# A minibinder against a MarR family regulator

The binder covered a patch on a MarR family transcriptional regulator from Alphaproteobacteria, where a helix bearing both hydrophobic and charged side chains lay beside a proline-rich loop and short strands.

Target sequence: MSSDRLKQIPGSEKAPYVGALLRLAHQVARSRLLQALAERGLADVTEAHLGLFQYPPADGMRPTDLAKRLGASKQAVNHLVGQLEKLGYLQRRREPGNGRATIHFTERGWLVLESNIATMRQLEADWQRQLGKRRFADLKAALQELTGFT

Starting binder, 91 residues: MSEFEKLVDEMIKAVEEGKEEEALKLLKEIVKKGKDDDDLSYFYKKVSRSKKKIKSKILDNLIKELEKFPTKNKKFKKRVIILLEYVRNGP

Predicted complex (target, then binder):
Amino acid sequence: MSSDRLKQIPGSEKAPYVGALLRLAHQVARSRLLQALAERGLADVTEAHLGLFQYPPADGMRPTDLAKRLGASKQAVNHLVGQLEKLGYLQRRREPGNGRATIHFTERGWLVLESNIATMRQLEADWQRQLGKRRFADLKAALQELTGFT
Amino acid sequence: MSEFEKLVDEMIKAVEEGKEEEALKLLKEIVKKGKDDDDLSYFYKKVSRSKKKIKSKILDNLIKELEKFPTKNKKFKKRVIILLEYVRNGP
């Protein structure tokens, strides 16, 4: 059987392994999130910022915990948080007793979370239409098993 | 421990035990009485930590019923719903 029906994807010259497929599928989801935000007047949220608004969202977290979740340095997280604070998406508030800050979304930040929910529902509807109900359900089930996300 | 935090702990226990009607009653009180970001953060932390013990069907039903529930505390209710959706579906 010929493998020539496999579609070449940007960057796939290296290999058609699942890692490349997952990276490209992830890009589709992120592009949809950013496009939806732009349509809602929230275009100053960039790709670098998206992690703060995905599950589990940054609300109520300390910057050090956020850094661990994102796999990023404390400096990088402080930079992203500072940018979003300046843009009006979040505030840092000091905890009583020790002065450590926790992150809290503003009204504008909550609109991003709302947009993300709507966008993922639409993405899943589109993929279900493209793949069919059974194949889409199987895809989600496989990913849940492989990631342990329940 | 505040009265709000007590409501949240009781709601979590009810959900973990499968007592959907009791959990909904407590959740309605939570959205009526929630005041600020600290209350919301406590709620989110407890639900997130309990996710593995909560049946997905119950969580789906709580979200659906809470959307129908009228309250003056509209902003807090909306944020609770968003957070439950995030815990359930992980956008």

Helices 3 and 5 of the binder and its C-terminal tail faced this patch. All structures and outcomes here were computed, not measured, with each effect resting on a computational prediction of the interface. Each mutant was made from, and compared with, the reference: the best design up to that point.

## 1. Leu40→Val/Lys78→Arg

The modelled interaction got stronger, and this mutant became the reference. Val40, in binder helix 3, packed against target Trp110 as leucine had. Arg78, in helix 5, kept the salt bridge to target Glu114 but lost lysine's packing there. Arginine's broad guanidinium group may have suited the carboxylate, although the contacts did not explain the gain.

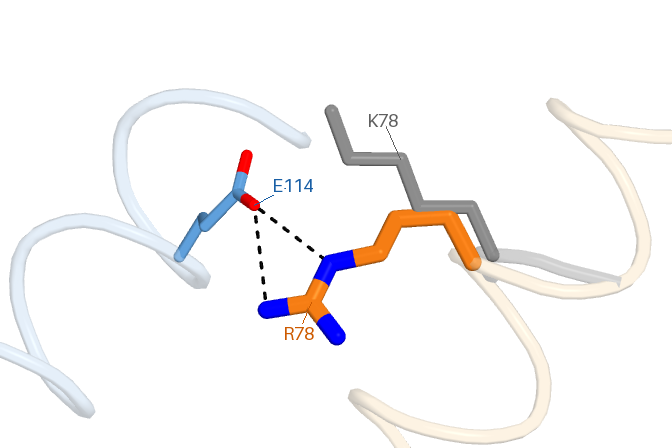
Lys78→Arg beside target Glu114, with the old side chain gray, the new one orange and target residues blue. In every panel, a dashed line is a polar contact in that particular model; a bond that most other predictions lack is treated as absent in the text.

## 2. Tyr44→Leu/Leu83→Trp

This pair was predicted to bind more weakly and was dropped. Leu44, in binder helix 3, still touched target Pro57. In helix 5, Leu83 had packed only on target Trp110, whereas tryptophan also reached Pro57, Asp59, Phe105 and Leu113. Binder Tyr86, however, lost its packing on target Phe53, so the large indole may have disturbed its neighbours.

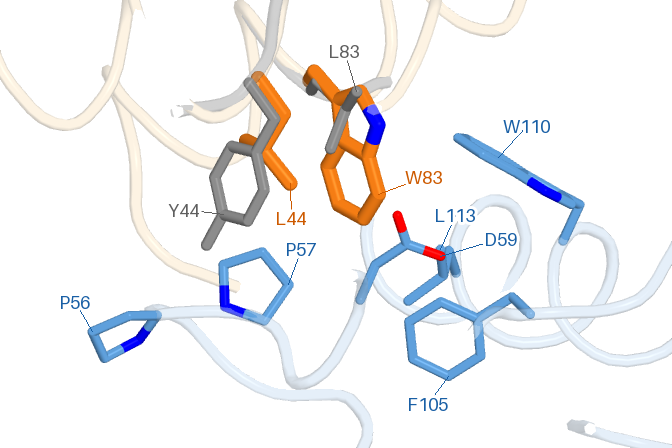
Leu83→Trp and Tyr44→Leu with target Pro56, Pro57, Asp59, Phe105, Trp110 and Leu113.

## 3. Asp37→Gly/Glu67→Tyr/Arg78→Lys/Glu85→Asp

A weaker binder was expected, so the reference stood. Asp37, in binder helix 3, had formed a salt bridge with target Arg93 and packed on His104; glycine hardly reached either, a plausible cause. Binder Lys78 and Asp85 preserved the bridges to target Glu114 and Arg121, respectively, and position 67 stayed peripheral.

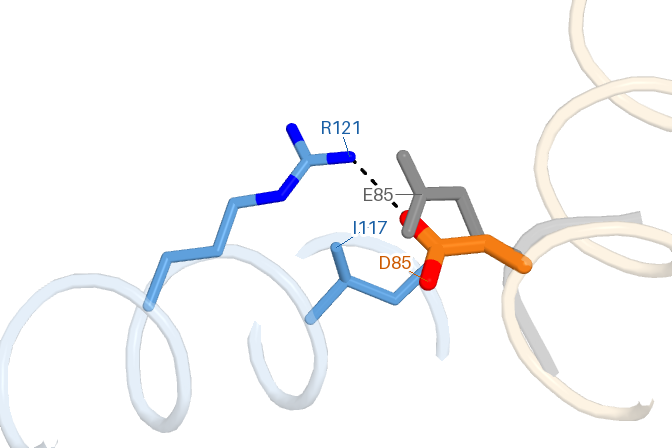
Glu85→Asp beside target Ile117 and Arg121.

## 4. Glu85→Leu/Tyr86→Ile

The modelled interaction became much weaker, and neither substitution was kept. Tyr86, in binder helix 5, had lain among target Phe53, Gln54, Tyr55, Pro57, Leu113 and Ile117, hydrogen bonding to Asn116 and the backbones of Phe53 and Leu113. Isoleucine, smaller and without a hydroxyl, retained only packing on Tyr55, Pro57 and Leu113. Binder Leu85 could not form the bridge to target Arg121, and binder Pro91 lost its backbone hydrogen bond to target Tyr55. All these losses could have contributed.

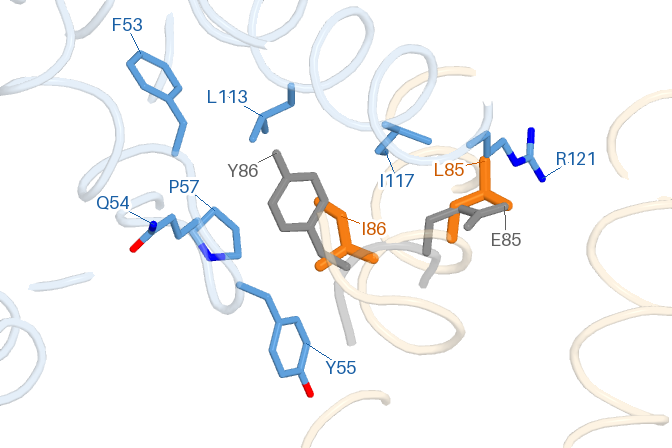
Tyr86→Ile and Glu85→Leu with target Phe53, Gln54, Tyr55, Pro57, Leu113, Ile117 and Arg121.

## 5. Arg78→His/Gly90→Met

By the model, this mutant was far less likely to bind, and it was discarded. Binder His78, probably neutral, reduced the salt bridge with target Glu114 to a hydrogen bond. In the tail, Met90 reached target Pro56, where glycine had only grazed Tyr55 and Phe149. Binder Tyr86 and Pro91 lost their hydrogen bonds to target Asn116 and Tyr55, suggesting that the tail had shifted.

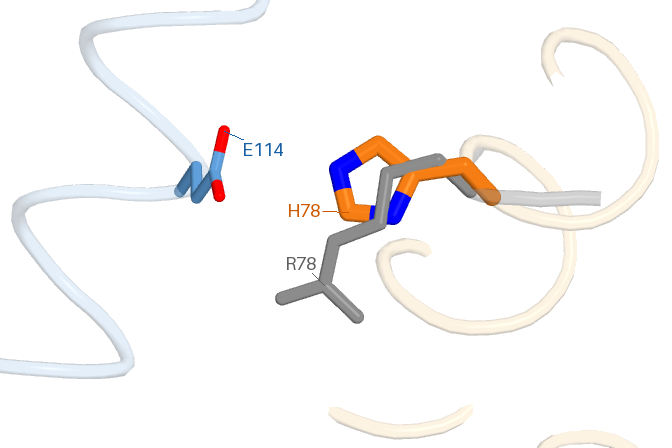
Arg78→His beside target Glu114.

## 6. Tyr44→Phe/Lys51→Tyr/Val87→Leu/Gly90→Pro

Predicted binding weakened, leaving the reference unchanged. Binder Phe44 added packing on target Pro56, Leu87 on Tyr55, and Pro90 on Tyr55 and Phe149, while binder Tyr51 made no lasting contact. Yet Pro91 again lost its backbone bond to target Tyr55. Proline at 90 may have restricted a backbone shape that glycine allowed.

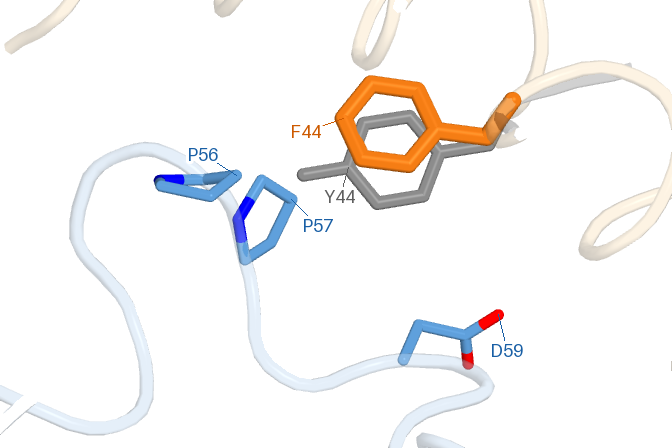
Tyr44→Phe near target Pro56, Pro57 and Asp59.

## 7. Val40→Ile/Ser41→His/Glu67→Gln/Val87→Ile

This mutant was predicted to bind more tightly and became the reference. Ser41, in binder helix 3, had scarcely met the target; histidine hydrogen bonded to target Asp59 and packed on Asp59, Gly60 and His104. Binder Asp37 also gained a hydrogen bond to His104, although Tyr86 lost its bond to the target Leu113 backbone. Binder Ile40 stayed on target Trp110, and positions 67 and 87 remained marginal. A polar ring long enough to span the gap at 41 was a plausible explanation, though it was never tested alone.

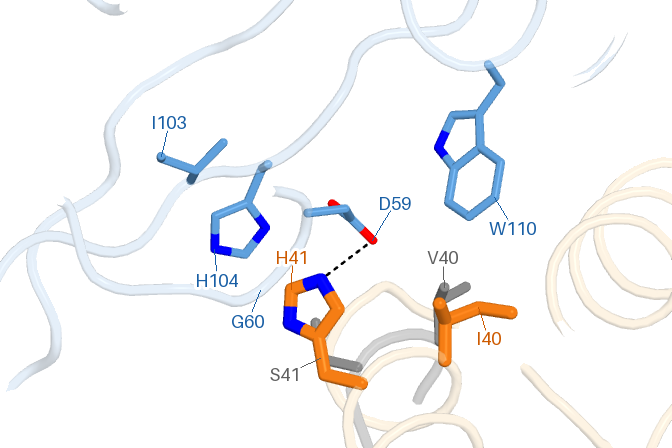
Ser41→His and Val40→Ile with target Asp59, Gly60, Ile103, His104 and Trp110.

## 8. Asp37→Gln/Ile87→Glu

The model made binding less likely, and the pair was set aside. Binder Gln37 hydrogen bonded to target Asp59 and the Phe105 backbone, but gave up aspartate's bridge to Arg93 and hydrogen bond to His104. Binder Glu87 gained a hydrogen bond to target Tyr55, while Lys75 lost its bridge to target Glu107. The new hydrogen bonds apparently did not repay the lost charge pairs.

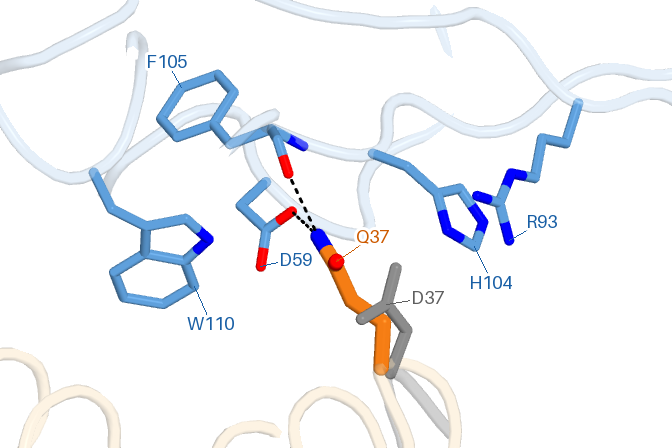
Asp37→Gln among target Asp59, Arg93, His104, Phe105 and Trp110.

## 9. Val15→Ala/His41→Ser/Gln67→Glu/Glu85→Val

These substitutions gave a weaker modelled interaction and were not retained. Binder Ser41 merely packed on target Asp59, and both it and Asp37 lost touch with target His104, consistent with histidine having supported this edge. Binder Val85 lost the bridge to target Arg121, although Glu67, in helix 4, formed one instead. Position 15 lay away from the interface.

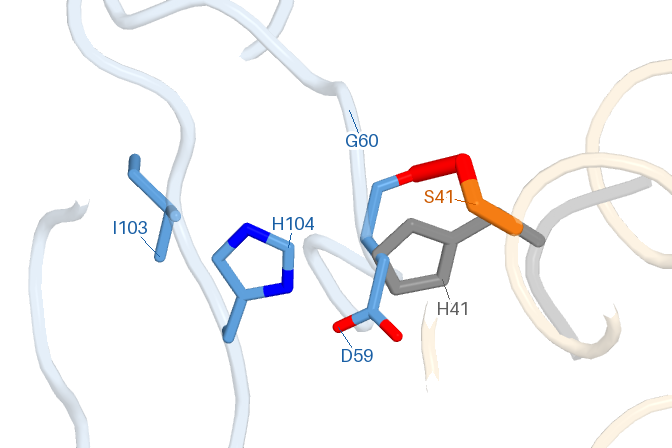
His41→Ser near target Asp59, Gly60, Ile103 and His104.

## 10. His41→Thr/Lys51→Tyr/Arg78→Lys/Arg79→His

A much weaker binder was expected, and the reference stayed. Binder Thr41 lost histidine's contacts with target Asp59 and Gly60 and only brushed His104; binder Tyr51 made no stable contact. In this reference, both Arg78 and Arg79 of helix 5 had bridged to target Glu107. Lys78 paired with target Glu114 instead, and His79 kept only the packing on Trp110. Losses on both binder helices probably added up.

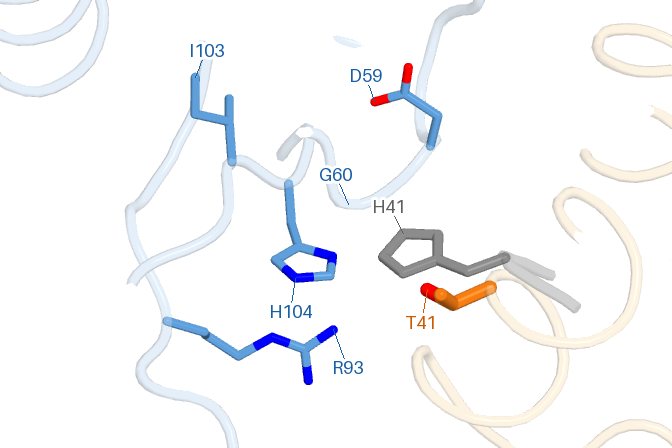
His41→Thr near target Asp59, Gly60, Arg93, Ile103 and His104.

## 11. Arg79→Leu/Tyr86→Pro/Ile87→Leu/Asn89→His

Binding became far less likely by the model, and the mutant was dropped. It could not be placed reliably, so its contacts were unknown. Leucine at binder position 79 could not have bridged to target Glu107, and proline at 86 removed the tyrosine ring and probably distorted helix 5. Positions 87 and 89 had contributed little contact.

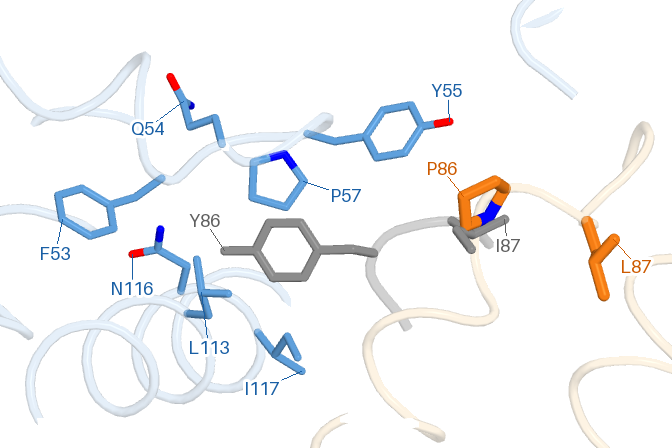
Tyr86→Pro and Ile87→Leu, laid onto the reference pose, near target Phe53, Tyr55, Pro57, Leu113 and Asn116.

## 12. Lys75→Phe/Arg79→Lys/Gly90→Ala/Pro91→Asp

This mutant was predicted to bind much more weakly and was not kept. Its position on the target was uncertain, leaving only inference. Phenylalanine removed the charge that binder Lys75 had offered target Glu107, though Lys79 remained positive. Asp91 put a charged side chain where proline had packed on target Asn116 and Ile117, and Ala90 may have stiffened the tail.

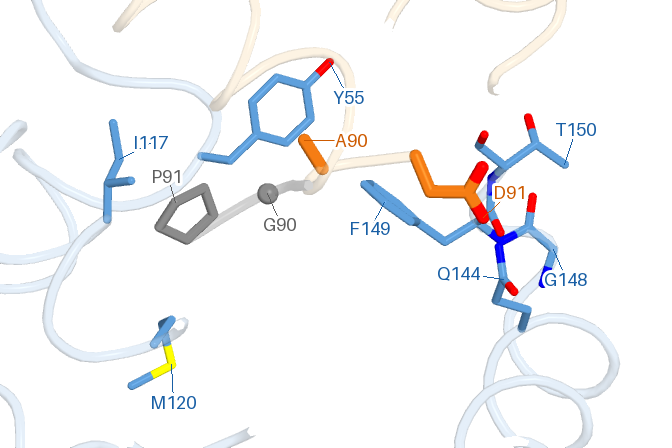
Pro91→Asp and Gly90→Ala, laid onto the reference pose, near target Tyr55, Ile117, Met120 and Phe149.

## 13. Leu83→Phe/Glu85→His

The modelled interaction weakened sharply, so the reference remained. Binder Phe83 added target Pro56 to its Trp110 contact, while His85 kept packing on target Ile117 but lost the Arg121 bridge. Binder Tyr86 lost its packing on target Phe53 and its hydrogen bond to Asn116. As with tryptophan, a ring at 83 may have unsettled the tyrosine one helical turn away.

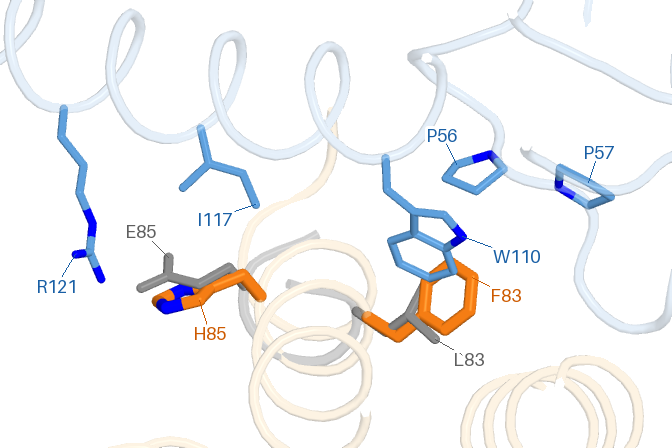
Leu83→Phe and Glu85→His with target Pro56, Pro57, Trp110, Ile117 and Arg121.

## 14. Leu83→Phe/Pro91→Leu

Much weaker binding was predicted, and the pair was discarded. Binder Phe83 reached target Pro57 and Asp59 as well as Trp110, but Ile40 lost Trp110 and Tyr86 again lost Phe53, consistent with crowding. Binder Leu91 extended to target Met120 but lacked proline's backbone hydrogen bond to Tyr55. The share of each substitution was unresolved.

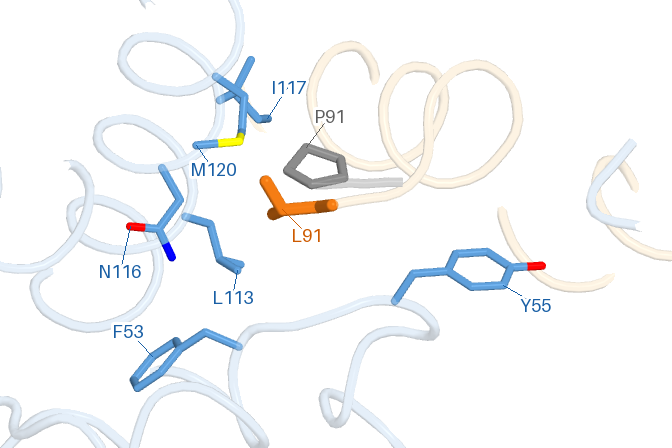
Pro91→Leu among target Phe53, Tyr55, Leu113, Asn116, Ile117 and Met120.

## 15. Asp37→Glu/Lys51→Glu/Gly90→Thr/Pro91→Arg

The model rated this mutant far less likely to bind, and it went no further. No dependable arrangement of the complex emerged. Binder Glu37 preserved the charge that had met target Arg93, with a longer reach, and Glu51 reversed a peripheral charge. Replacing the compact Gly90 and Pro91 with bulkier residues may have unseated the tail from target Tyr55 and Ile117.

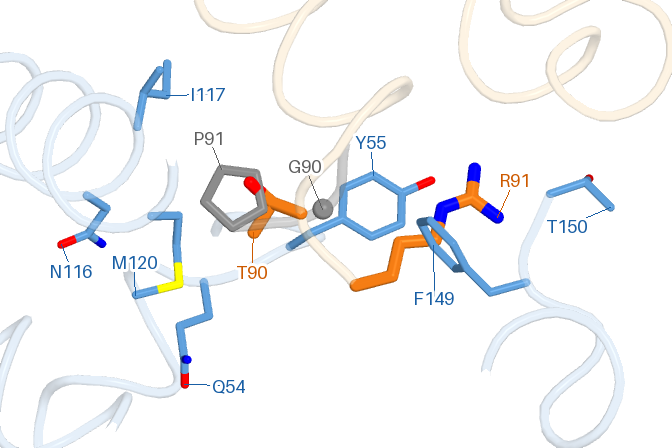
Pro91→Arg and Gly90→Thr, laid onto the reference pose, near target Tyr55, Asn116, Ile117, Met120 and Phe149.

## 16. Leu27→Gly/Arg79→Tyr/Glu85→Phe/Gly90→Ser

This combination was expected to be a far weaker binder and was not adopted. Binder Tyr79 and Phe85 still packed on target Trp110 and Ile117, respectively, but the Glu107 bridge became a hydrogen bond and the Arg121 bridge vanished. Binder Asp37 and His41 also lost their hydrogen bonds to target His104 and Asp59. Ser90 remained marginal, while Gly27, away from the target, may have destabilized helix 2.

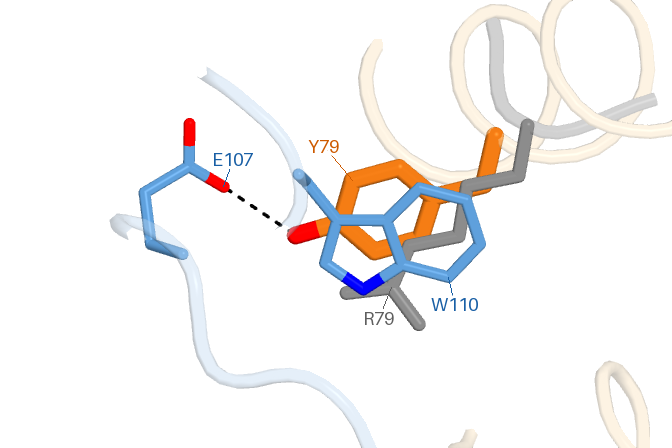
Arg79→Tyr beside target Glu107 and Trp110.

## What the predictions favored

Mutant 7 was the best design overall, with a confidently modelled interface and much tighter predicted binding than the start. It carried Leu40→Ile/Ser41→His/Glu67→Gln/Lys78→Arg/Val87→Ile.

Final binder: MSEFEKLVDEMIKAVEEGKEEEALKLLKEIVKKGKDDDDIHYFYKKVSRSKKKIKSKILDNLIKELQKFPTKNKKFKRRVIILLEYIRNGP

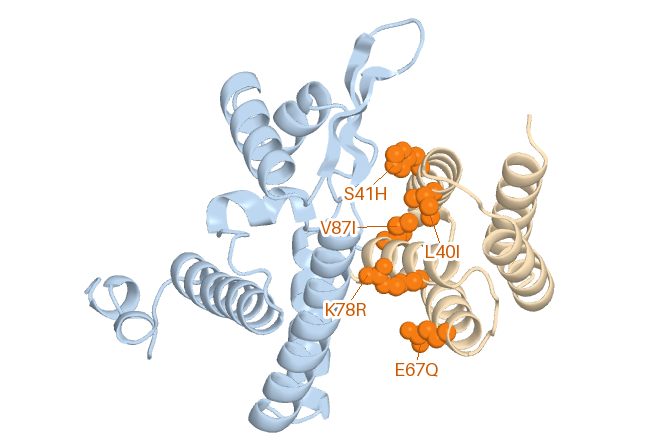
The final complex, with the target pale blue, the binder pale orange and side chains that differ from the start as orange spheres.

Because every mutant combined substitutions, the preferences at individual positions remained inferences. At the centre, the predictions favored aliphatic side chains at binder positions 40, 82 and 83 against target Trp110, with Ile82 also covering Leu113 and Ile117. Binder Tyr86 supplied both a ring and hydrogen bonding between the target's loop and helix, and Gly90 followed by Pro91 suited the backbone contact with target Tyr55.

Around this centre, the model favored complementary charges: binder Lys75, Arg78 and Arg79 facing target Glu107 and Glu114, Glu85 facing target Arg121, and Asp37 facing target Arg93. Histidine at binder position 41 suited target Asp59 and His104. The changes to avoid, by these predictions, were aromatic bulk at 83, replacing Tyr86 or the last two residues, and trading salt bridges for neutral contacts.